Minibinder mutants against a DUF4145 domain-containing protein

The target is a DUF4145 domain-containing protein, possibly just one domain of it: MLVKAKYSDWGNAYVNVSVTDICPNCGRGIEPIVKDTSFYKDDSSHILFLTLFCNACKHAWVDSFDYDSDYASAWPKHWHQYREIPTDLPKELQSLSAQGTRTYIQAIQAEIDGYDTLVGIGLRKALEFFLKDFLILTNPDNKEDIQEKQLGKVITNYIQEPSLLSLARATTWLGNDETHYVRKHTDQDLQDLKKFLKATIRFLEYQLTIIDAHEFVNRPKKS

The starting binder is: NKEKEKKKKELMKQFEELKEKFKELNKEIQDEPSEELGAEAFFVGQDLKEIYREMFKNGLELTEEEKQEFFELYNEIKKAIKEVLEKLKQ

Predicted complex (target, then binder):
Amino acid sequence: MLVKAKYSDWGNAYVNVSVTDICPNCGRGIEPIVKDTSFYKDDSSHILFLTLFCNACKHAWVDSFDYDSDYASAWPKHWHQYREIPTDLPKELQSLSAQGTRTYIQAIQAEIDGYDTLVGIGLRKALEFFLKDFLILTNPDNKEDIQEKQLGKVITNYIQEPSLLSLARATTWLGNDETHYVRKHTDQDLQDLKKFLKATIRFLEYQLTIIDAHEFVNRPKKS
Amino acid sequence: NKEKEKKKKELMKQFEELKEKFKELNKEIQDEPSEELGAEAFFVGQDLKEIYREMFKNGLELTEEEKQEFFELYNEIKKAIKEVLEKLKQ
Repeated sequence: MLVKAKYSDWGNAYVNVSVTDICPNCGRGIEPIVKDTSFYKDDSSHILFLTLFCNACKHAWVDSFDYDSDYASAWPKHWHQYREIPTDLPKELQSLSAQGTRTYIQAIQAEIDGYDTLVGIGLRKALEFFLKDFLILTNPDNKEDIQEKQLGKVITNYIQEPSLLSLARATTWLGNDETHYVRKHTDQDLQDLKKFLKATIRFLEYQLTIIDAHEFVNRPKKS
Repeated sequence: NKEKEKKKKELMKQFEELKEKFKELNKEIQDEPSEELGAEAFFVGQDLKEIYREMFKNGLELTEEEKQEFFELYNEIKKAIKEVLEKLKQ
């Protein structure tokens, strides 16, 4: 649904923006009431704010939009922002696992958007891609087996390094507890999952560096 | 222009495929919600935003109707995620 948002203090400086017709609190189909329009502008940013109100459940919220003066239009701020890859995700791991990287970023986005209960599932899925892609790199003849098996089986069958095995099992155990402990400790389990996942990422980076060093010392001699 | 028009067609096809994927996912959510179905719906929403970003990145112009289709689908996805999370609290 289109509503008018103020983008400047000069004259009749309004632009139509598309807002949700679903209340973020109660989930009902609504025509949100615009309580206020405002903006922020500096040399690099022009952001529009709308205070919106659901008459059904009396919830108020703020939506934000990036204003584009070239097109005289605005769209939700988060829609066209390129998210930089998190600084704790090493470039070597990103190159190894595009799917793992994508899933990791999506899990971080779920946390930023306030979907805390979904973050753990996303992080465990990212771990599965990272581990499987690493094990395919180091066991290329077993690619189909690694892709098809459950992560727990892959960990047991293909990880021999004790430090990585412990990290992978700890992270997987927290993720696979849903059959027995689904609702037990979501906040602490997520913090532990992040801790072990971060350690796993650092260990995989280290292993990829070792592989690179081996290839460097064994590179063909230029003749 | 010709290359941009071809790219826009390709991205709009991906949008329609994602819309159908969400329709099937939402049926599963209505039948038996789970945290995994909620996460799948969230990922579909992120994939939708990526299609929109690719249009912007390639300098493709969307009509107001096309923009509205993207926003409407995203709002339906957000509603489905909220429904999942609400049902799982019970």

All structures and outcomes here are computed predictions, and none is an experimental measurement.

The mutant Q46->A/E61->V scores below the starting binder, which stays as the template, the best design so far. Binder Q46, in helix 2, rests against target Q106 and Q109, while loop residue E61 has no stable partner. The mutant cannot be placed reliably on the target. Alanine may be too short to reach the glutamines, though the loop swap could also matter.

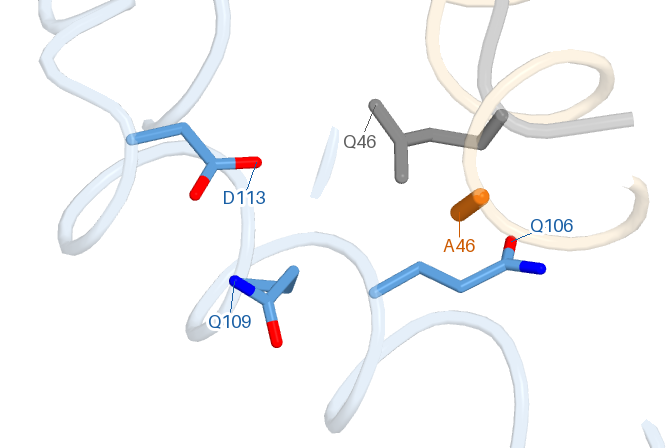
Q46->A beside target Q106, Q109 and D113, with the old side chain gray, the new one orange and target residues blue. Dashes in these pictures mark polar contacts in a single prediction; the text goes by what most predictions agree on, which may be fewer bonds.

F56->Y/Q68->K scores about level with the template and is not kept. Binder position 56 trades contact with target H80 for a graze of H78. Position 68, previously skimming target M1 and S18, now lies against Y71 and W75. The binder shifts and its Q46 leaves target Q109, so gains and losses may cancel.

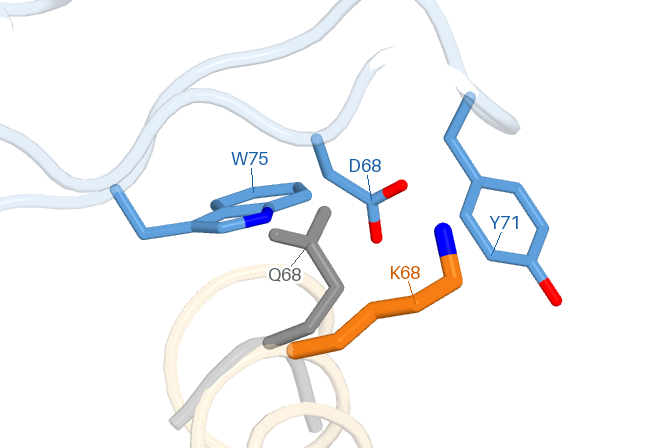
Q68->K near target D68, Y71 and W75, with the old binder laid onto the new pose.

E50->Y/Y74->Q is a poorer predicted binder. In the template, binder E50 just reaches target R102, and Y74 leans on target W79. The mutant has no dependable placement, but losing either an acid near arginine or a ring against tryptophan is a plausible cost.

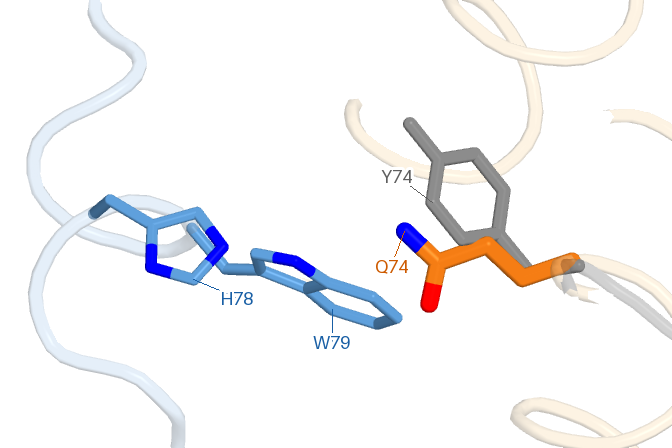
Y74->Q beside target H78 and W79.

E35->H/Y52->L/E61->L is predicted to destabilize the complex. Binder position 35 moves from target I121 to T117, L52 retains target W79, and L61 brushes target D70 and Y71. Binder A39 gains target L118, but Q46 loses target Q109 and E36 approaches target D177. Repulsion between those two acids may contribute.

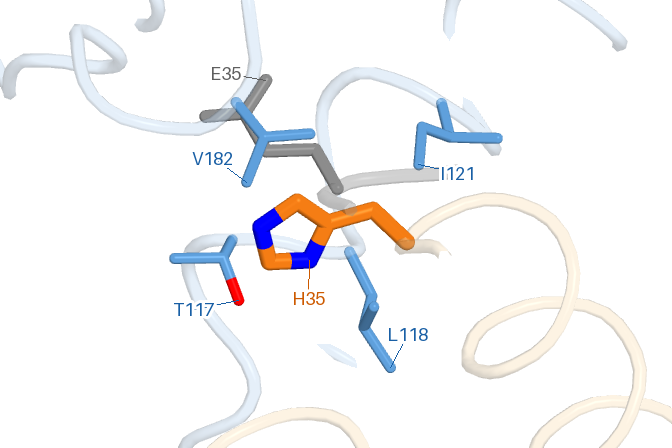
E35->H among target T117, L118, I121 and V182.

With F42->Y/R53->M, predicted binding is essentially unchanged, and the template stays. Binder Y42 keeps target A110 and Y115 and adds hydrogen bonds to D113 and the A110 backbone. M53 gives up the arginine's hydrogen bond to the target W79 backbone, and in the shifted pose both positions 42 and 46 lose target Q109. The new bonds may only offset these losses.

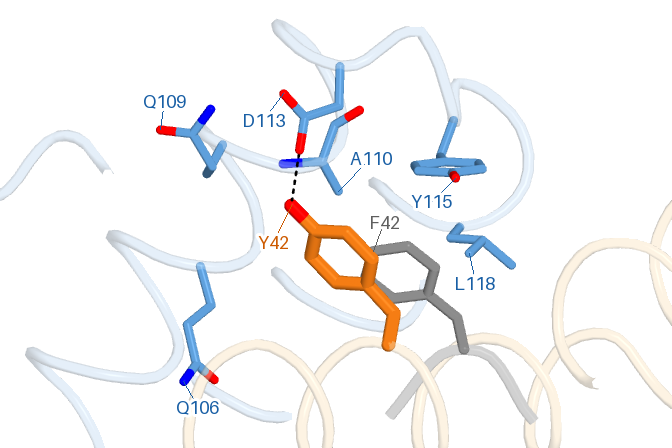
F42->Y with target Q109, A110, D113 and Y115.

E35->D/F43->Y/Y74->H scores far below the template. The original binder residues meet separate patches: E35 at target I121, F43 at target T103 and Q106, and Y74 at target W79. No trustworthy arrangement emerges for the mutant. A hydroxyl at 43 may be hard to bury, but the three effects cannot be separated.

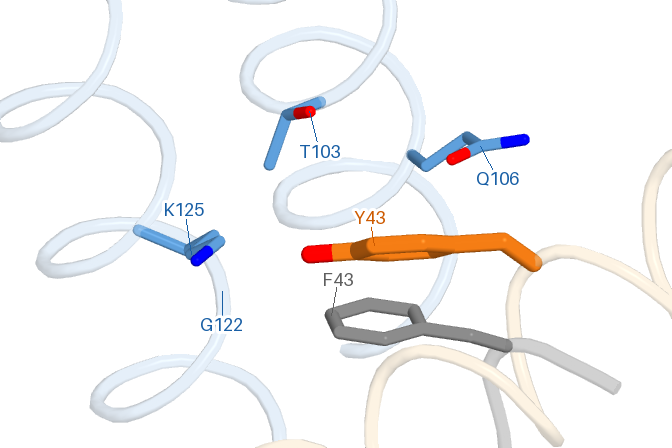
F43->Y among target T103, Q106, G122 and K125.

Q46->E/Q68->K is predicted to bind better and becomes the template. Binder E46 stays against target Q106 and forms a salt bridge with R83, despite the like charge of nearby D113. Binder K68 only grazes target W75, and A39 gains target L118. Since K68 also appears in an earlier neutral pair, the salt bridge is the likelier explanation, though neither swap is tested alone.

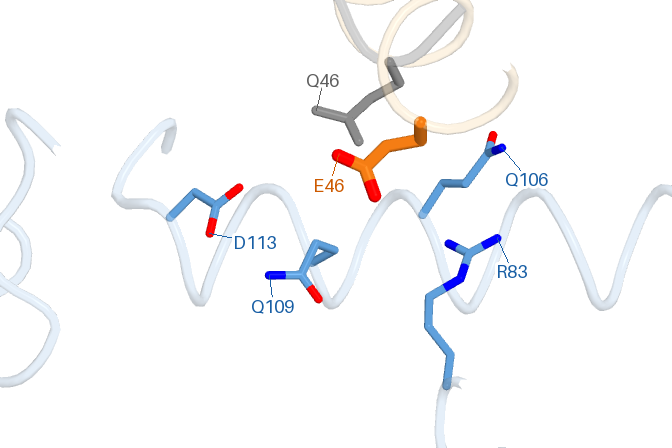
Q46->E with target R83, Q106, Q109 and D113.

K67->M/F71->R/L88->I scores below this new template. Binder F71 sits against target S18 and W75 before the swap, and K67 lightly touches W75. Afterwards the pose moves and neither position holds a partner, while 88 has none either way. A flexible, charged arginine is probably a poor substitute for a flat ring here.

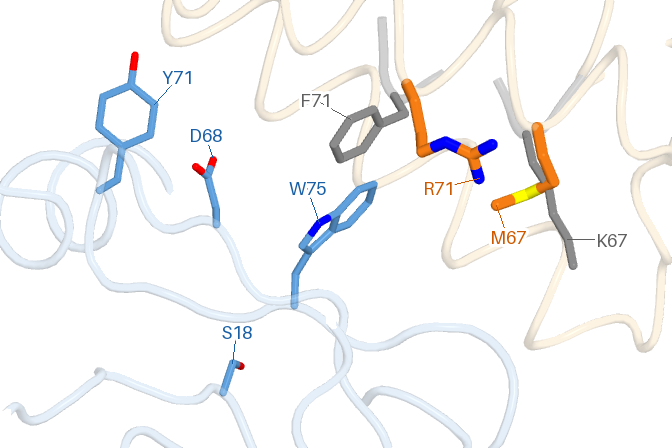
F71->R and K67->M near target S18, D68, Y71 and W75.

K49->I/Y52->F/F71->M is predicted to bind worse. All three binder positions keep their target partners: W79 for 49, W79 and H80 for 52, and S18 and W75 for 71. F52 even adds target W75. Apart from binder A39 losing target L118, the contacts do little to explain the drop.

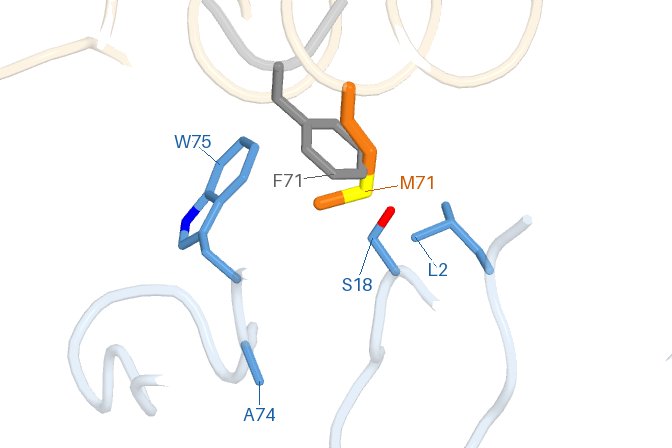
F71->M beside target L2, S18, A74 and W75.

F42->Q/F43->Y/K57->S is a much poorer predicted binder. Template F42 nestles against target Q109, A110 and Y115, and F43 against target Q106, G122 and K125, while K57 has no lasting contact. The mutant's placement is uncertain. Both rings give way to more polar side chains, and both mutants so far with Y43 fall sharply, suggesting that this patch prefers nonpolar partners.

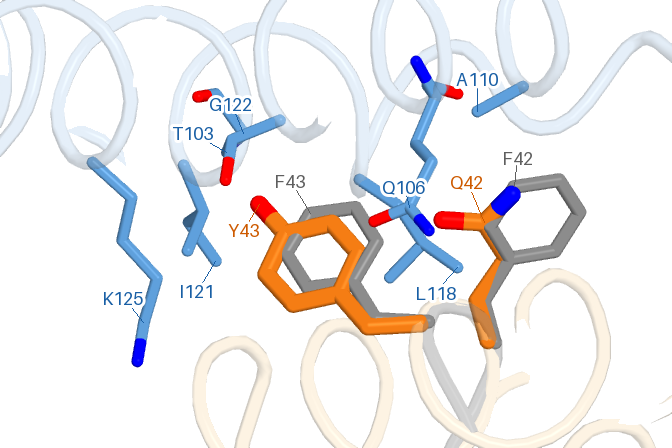
F42->Q and F43->Y near target Q106, A110, G122 and K125, with the mutant laid onto the template's pose.

K67->W/L85->S/K89->Y is predicted to destabilize the complex severely. In the template, binder L85 covers target Y115 and L118, K67 skims target W75, and K89 is free. Serine would remove a hydrophobic contact and tryptophan might crowd its neighbors, but without a reliable pose both ideas remain guesses.

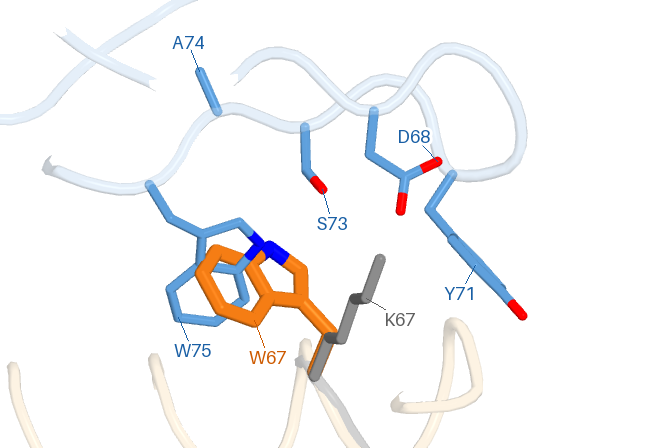
K67->W near target D68, Y71 and W75, with the mutant laid onto the template's pose.

E35->Q/E50->K/F56->E scores below the template. Binder Q35 settles against target I121, which the glutamate only grazes. Position 50 exchanges a faint contact with target R102 for one with Y82, and position 56 leaves target H80 to skim K77, H78 and W79. Lost ring packing or a positive charge near target R102 could be responsible.

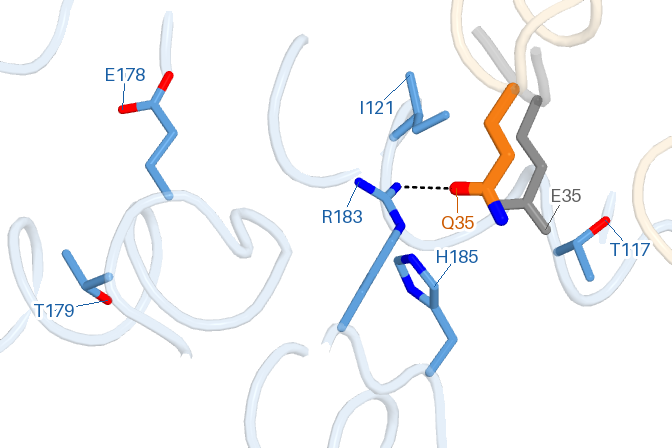
E35->Q with target T117, I121, E178 and R183.

For A39->M/E46->A/K78->A, predicted binding is far worse. Template A39 fits against target L118 and I121, E46 pairs with target R83, and K78 just reaches target D21. The mutant finds no convincing position. Methionine may overfill a space suited to alanine, and A46 cannot form the salt bridge.

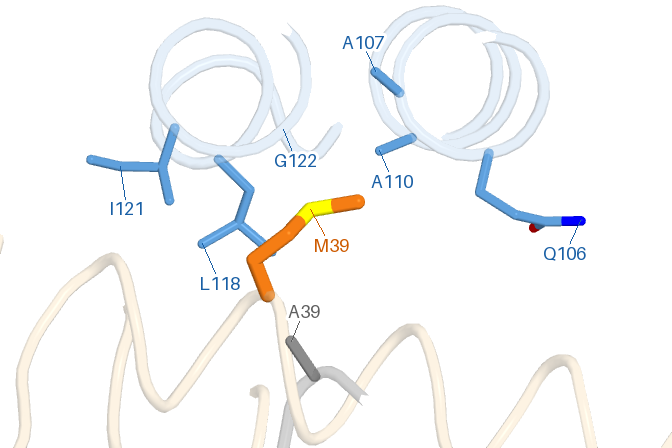
A39->M among target A107, A110, L118, I121 and G122.

E64->F/N75->F is predicted to stabilize the complex, and both swaps enter the template. Binder position 64 expands from target Y71 alone to L2, Y71, S73 and W75. Position 75 goes from brushing target S18 to lying on V19 and T20. Binder L48, K68 and K82 gain target W79, L2 and G27, respectively, while A39 loses target L118. Together the rings probably let helix 3 bury more of the target's strands.

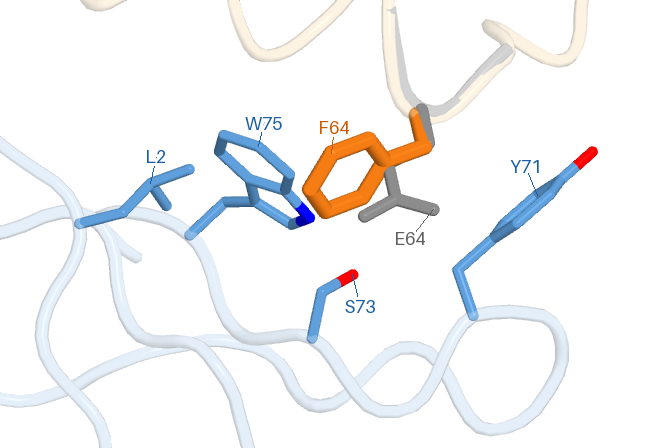
E64->F near target L2, Y71, S73 and W75, with the old binder laid onto the new pose.

F64->L/Y74->S/Q90->H is a poorer predicted binder than the updated template. Binder L64 retains only target Y71, S74 still meets target W79, and position 90 stays unengaged. Binder K68 and K82 lose target L2 and G27. The smaller side chains at 64 and 74 presumably cover the target's aromatic residues less fully.

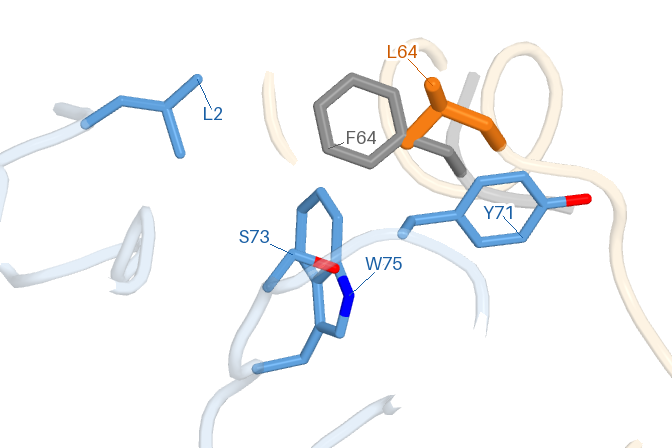
F64->L beside target L2, Y71, S73 and W75.

G38->V/D47->T/K78->R scores above the template and replaces it. Binder V38 supplies a nonpolar side chain against target L118, which glycine hardly reaches. T47 keeps the hydrogen bond to target Q106, while the salt bridge to target R102 passes from binder D47 to E50. R78 trades faint contacts with target I22 and Y115 for a salt bridge with D113. Binder F42 also gains target L118, and L48 loses target W79. Added packing and charge pairing may both help.

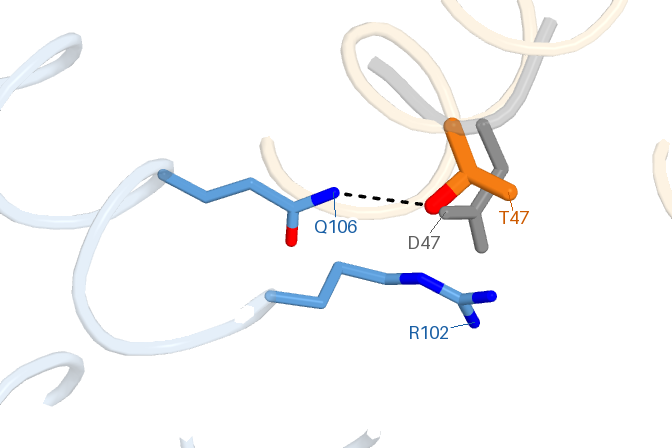
D47->T with target R102 and Q106.

V38->R/Y52->E/L85->Y is predicted to bind much worse. Binder R38 keeps target L118 and hydrogen bonds to T117, as does binder E35. E52 leaves target W79 for a hydrogen bond to H80, and Y85 loses the leucine's hold on target Y115 and L118. Binder R78 and K68 also part from target D113 and L2. The new hydrogen bonds apparently cannot repay the lost packing and salt bridge.

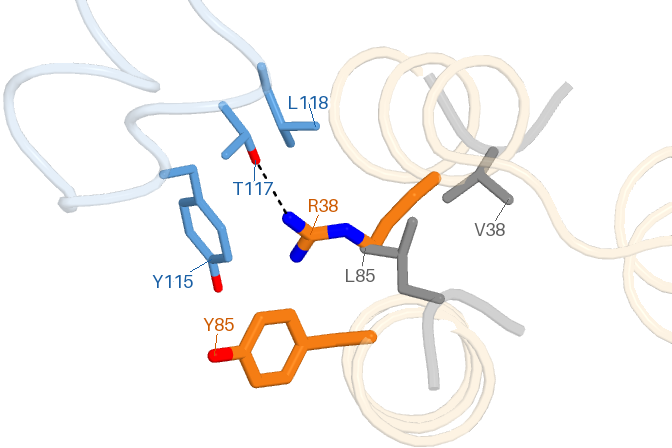
V38->R and L85->Y near target Y115, T117 and L118.

A80->V/I81->V/K82->Q is a better predicted binder and is carried forward. Binder position 80 has no steady partner before or after, and V81 keeps the isoleucine's contact with target Y115. Position 82 leaves target G27 to hydrogen bond with Y115. That bond is a plausible source of the gain, although the valines may contribute.

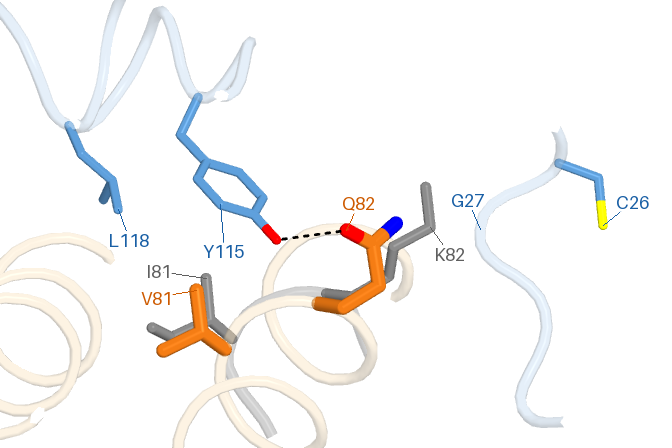
K82->Q and I81->V with target C26, G27, Y115 and L118.

This last mutant is the best design overall and is predicted to bind far better than the start. It carries G38->V/Q46->E/D47->T/E64->F/Q68->K/N75->F/K78->R/A80->V/I81->V/K82->Q, giving the sequence: NKEKEKKKKELMKQFEELKEKFKELNKEIQDEPSEELVAEAFFVGETLKEIYREMFKNGLELTFEEKKEFFELYFEIRKVVQEVLEKLKQ

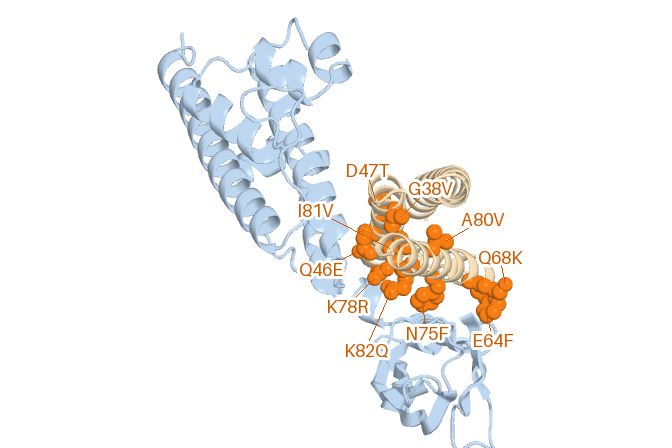
The whole final complex, with the target pale blue, the binder pale orange and side chains that differ from the start as orange spheres.

The predictions favor a binder that covers two largely nonpolar regions of this target, though each positional preference is inferred from grouped swaps. Around target A110, Y115, L118, I121 and G122, they favor phenylalanine at binder 42 and 43, a small residue at 39, and aliphatic side chains at 38, 81 and 85. Tyrosine appears tolerable at 42. Across the target's strands and its W79 and H80, they favor aromatic rings: binder Y52, F56, F64, F71, Y74 and F75.

The favored polar residues have specific partners: binder T47 with target Q106, E50 with target R102, R53 with the target W79 backbone, K67 with target D68, R78 with target D113, and Q82 with target Y115. Binder E46 lies against target Q106 and Q109, although its salt bridge to R83 is absent from the final model. The predictions argue against alanine at 46, bulk at 39, tyrosine at 43, a reversed charge at 50, shrinking the aromatic residues, and putting charged or polar side chains at 38, 71 or 85.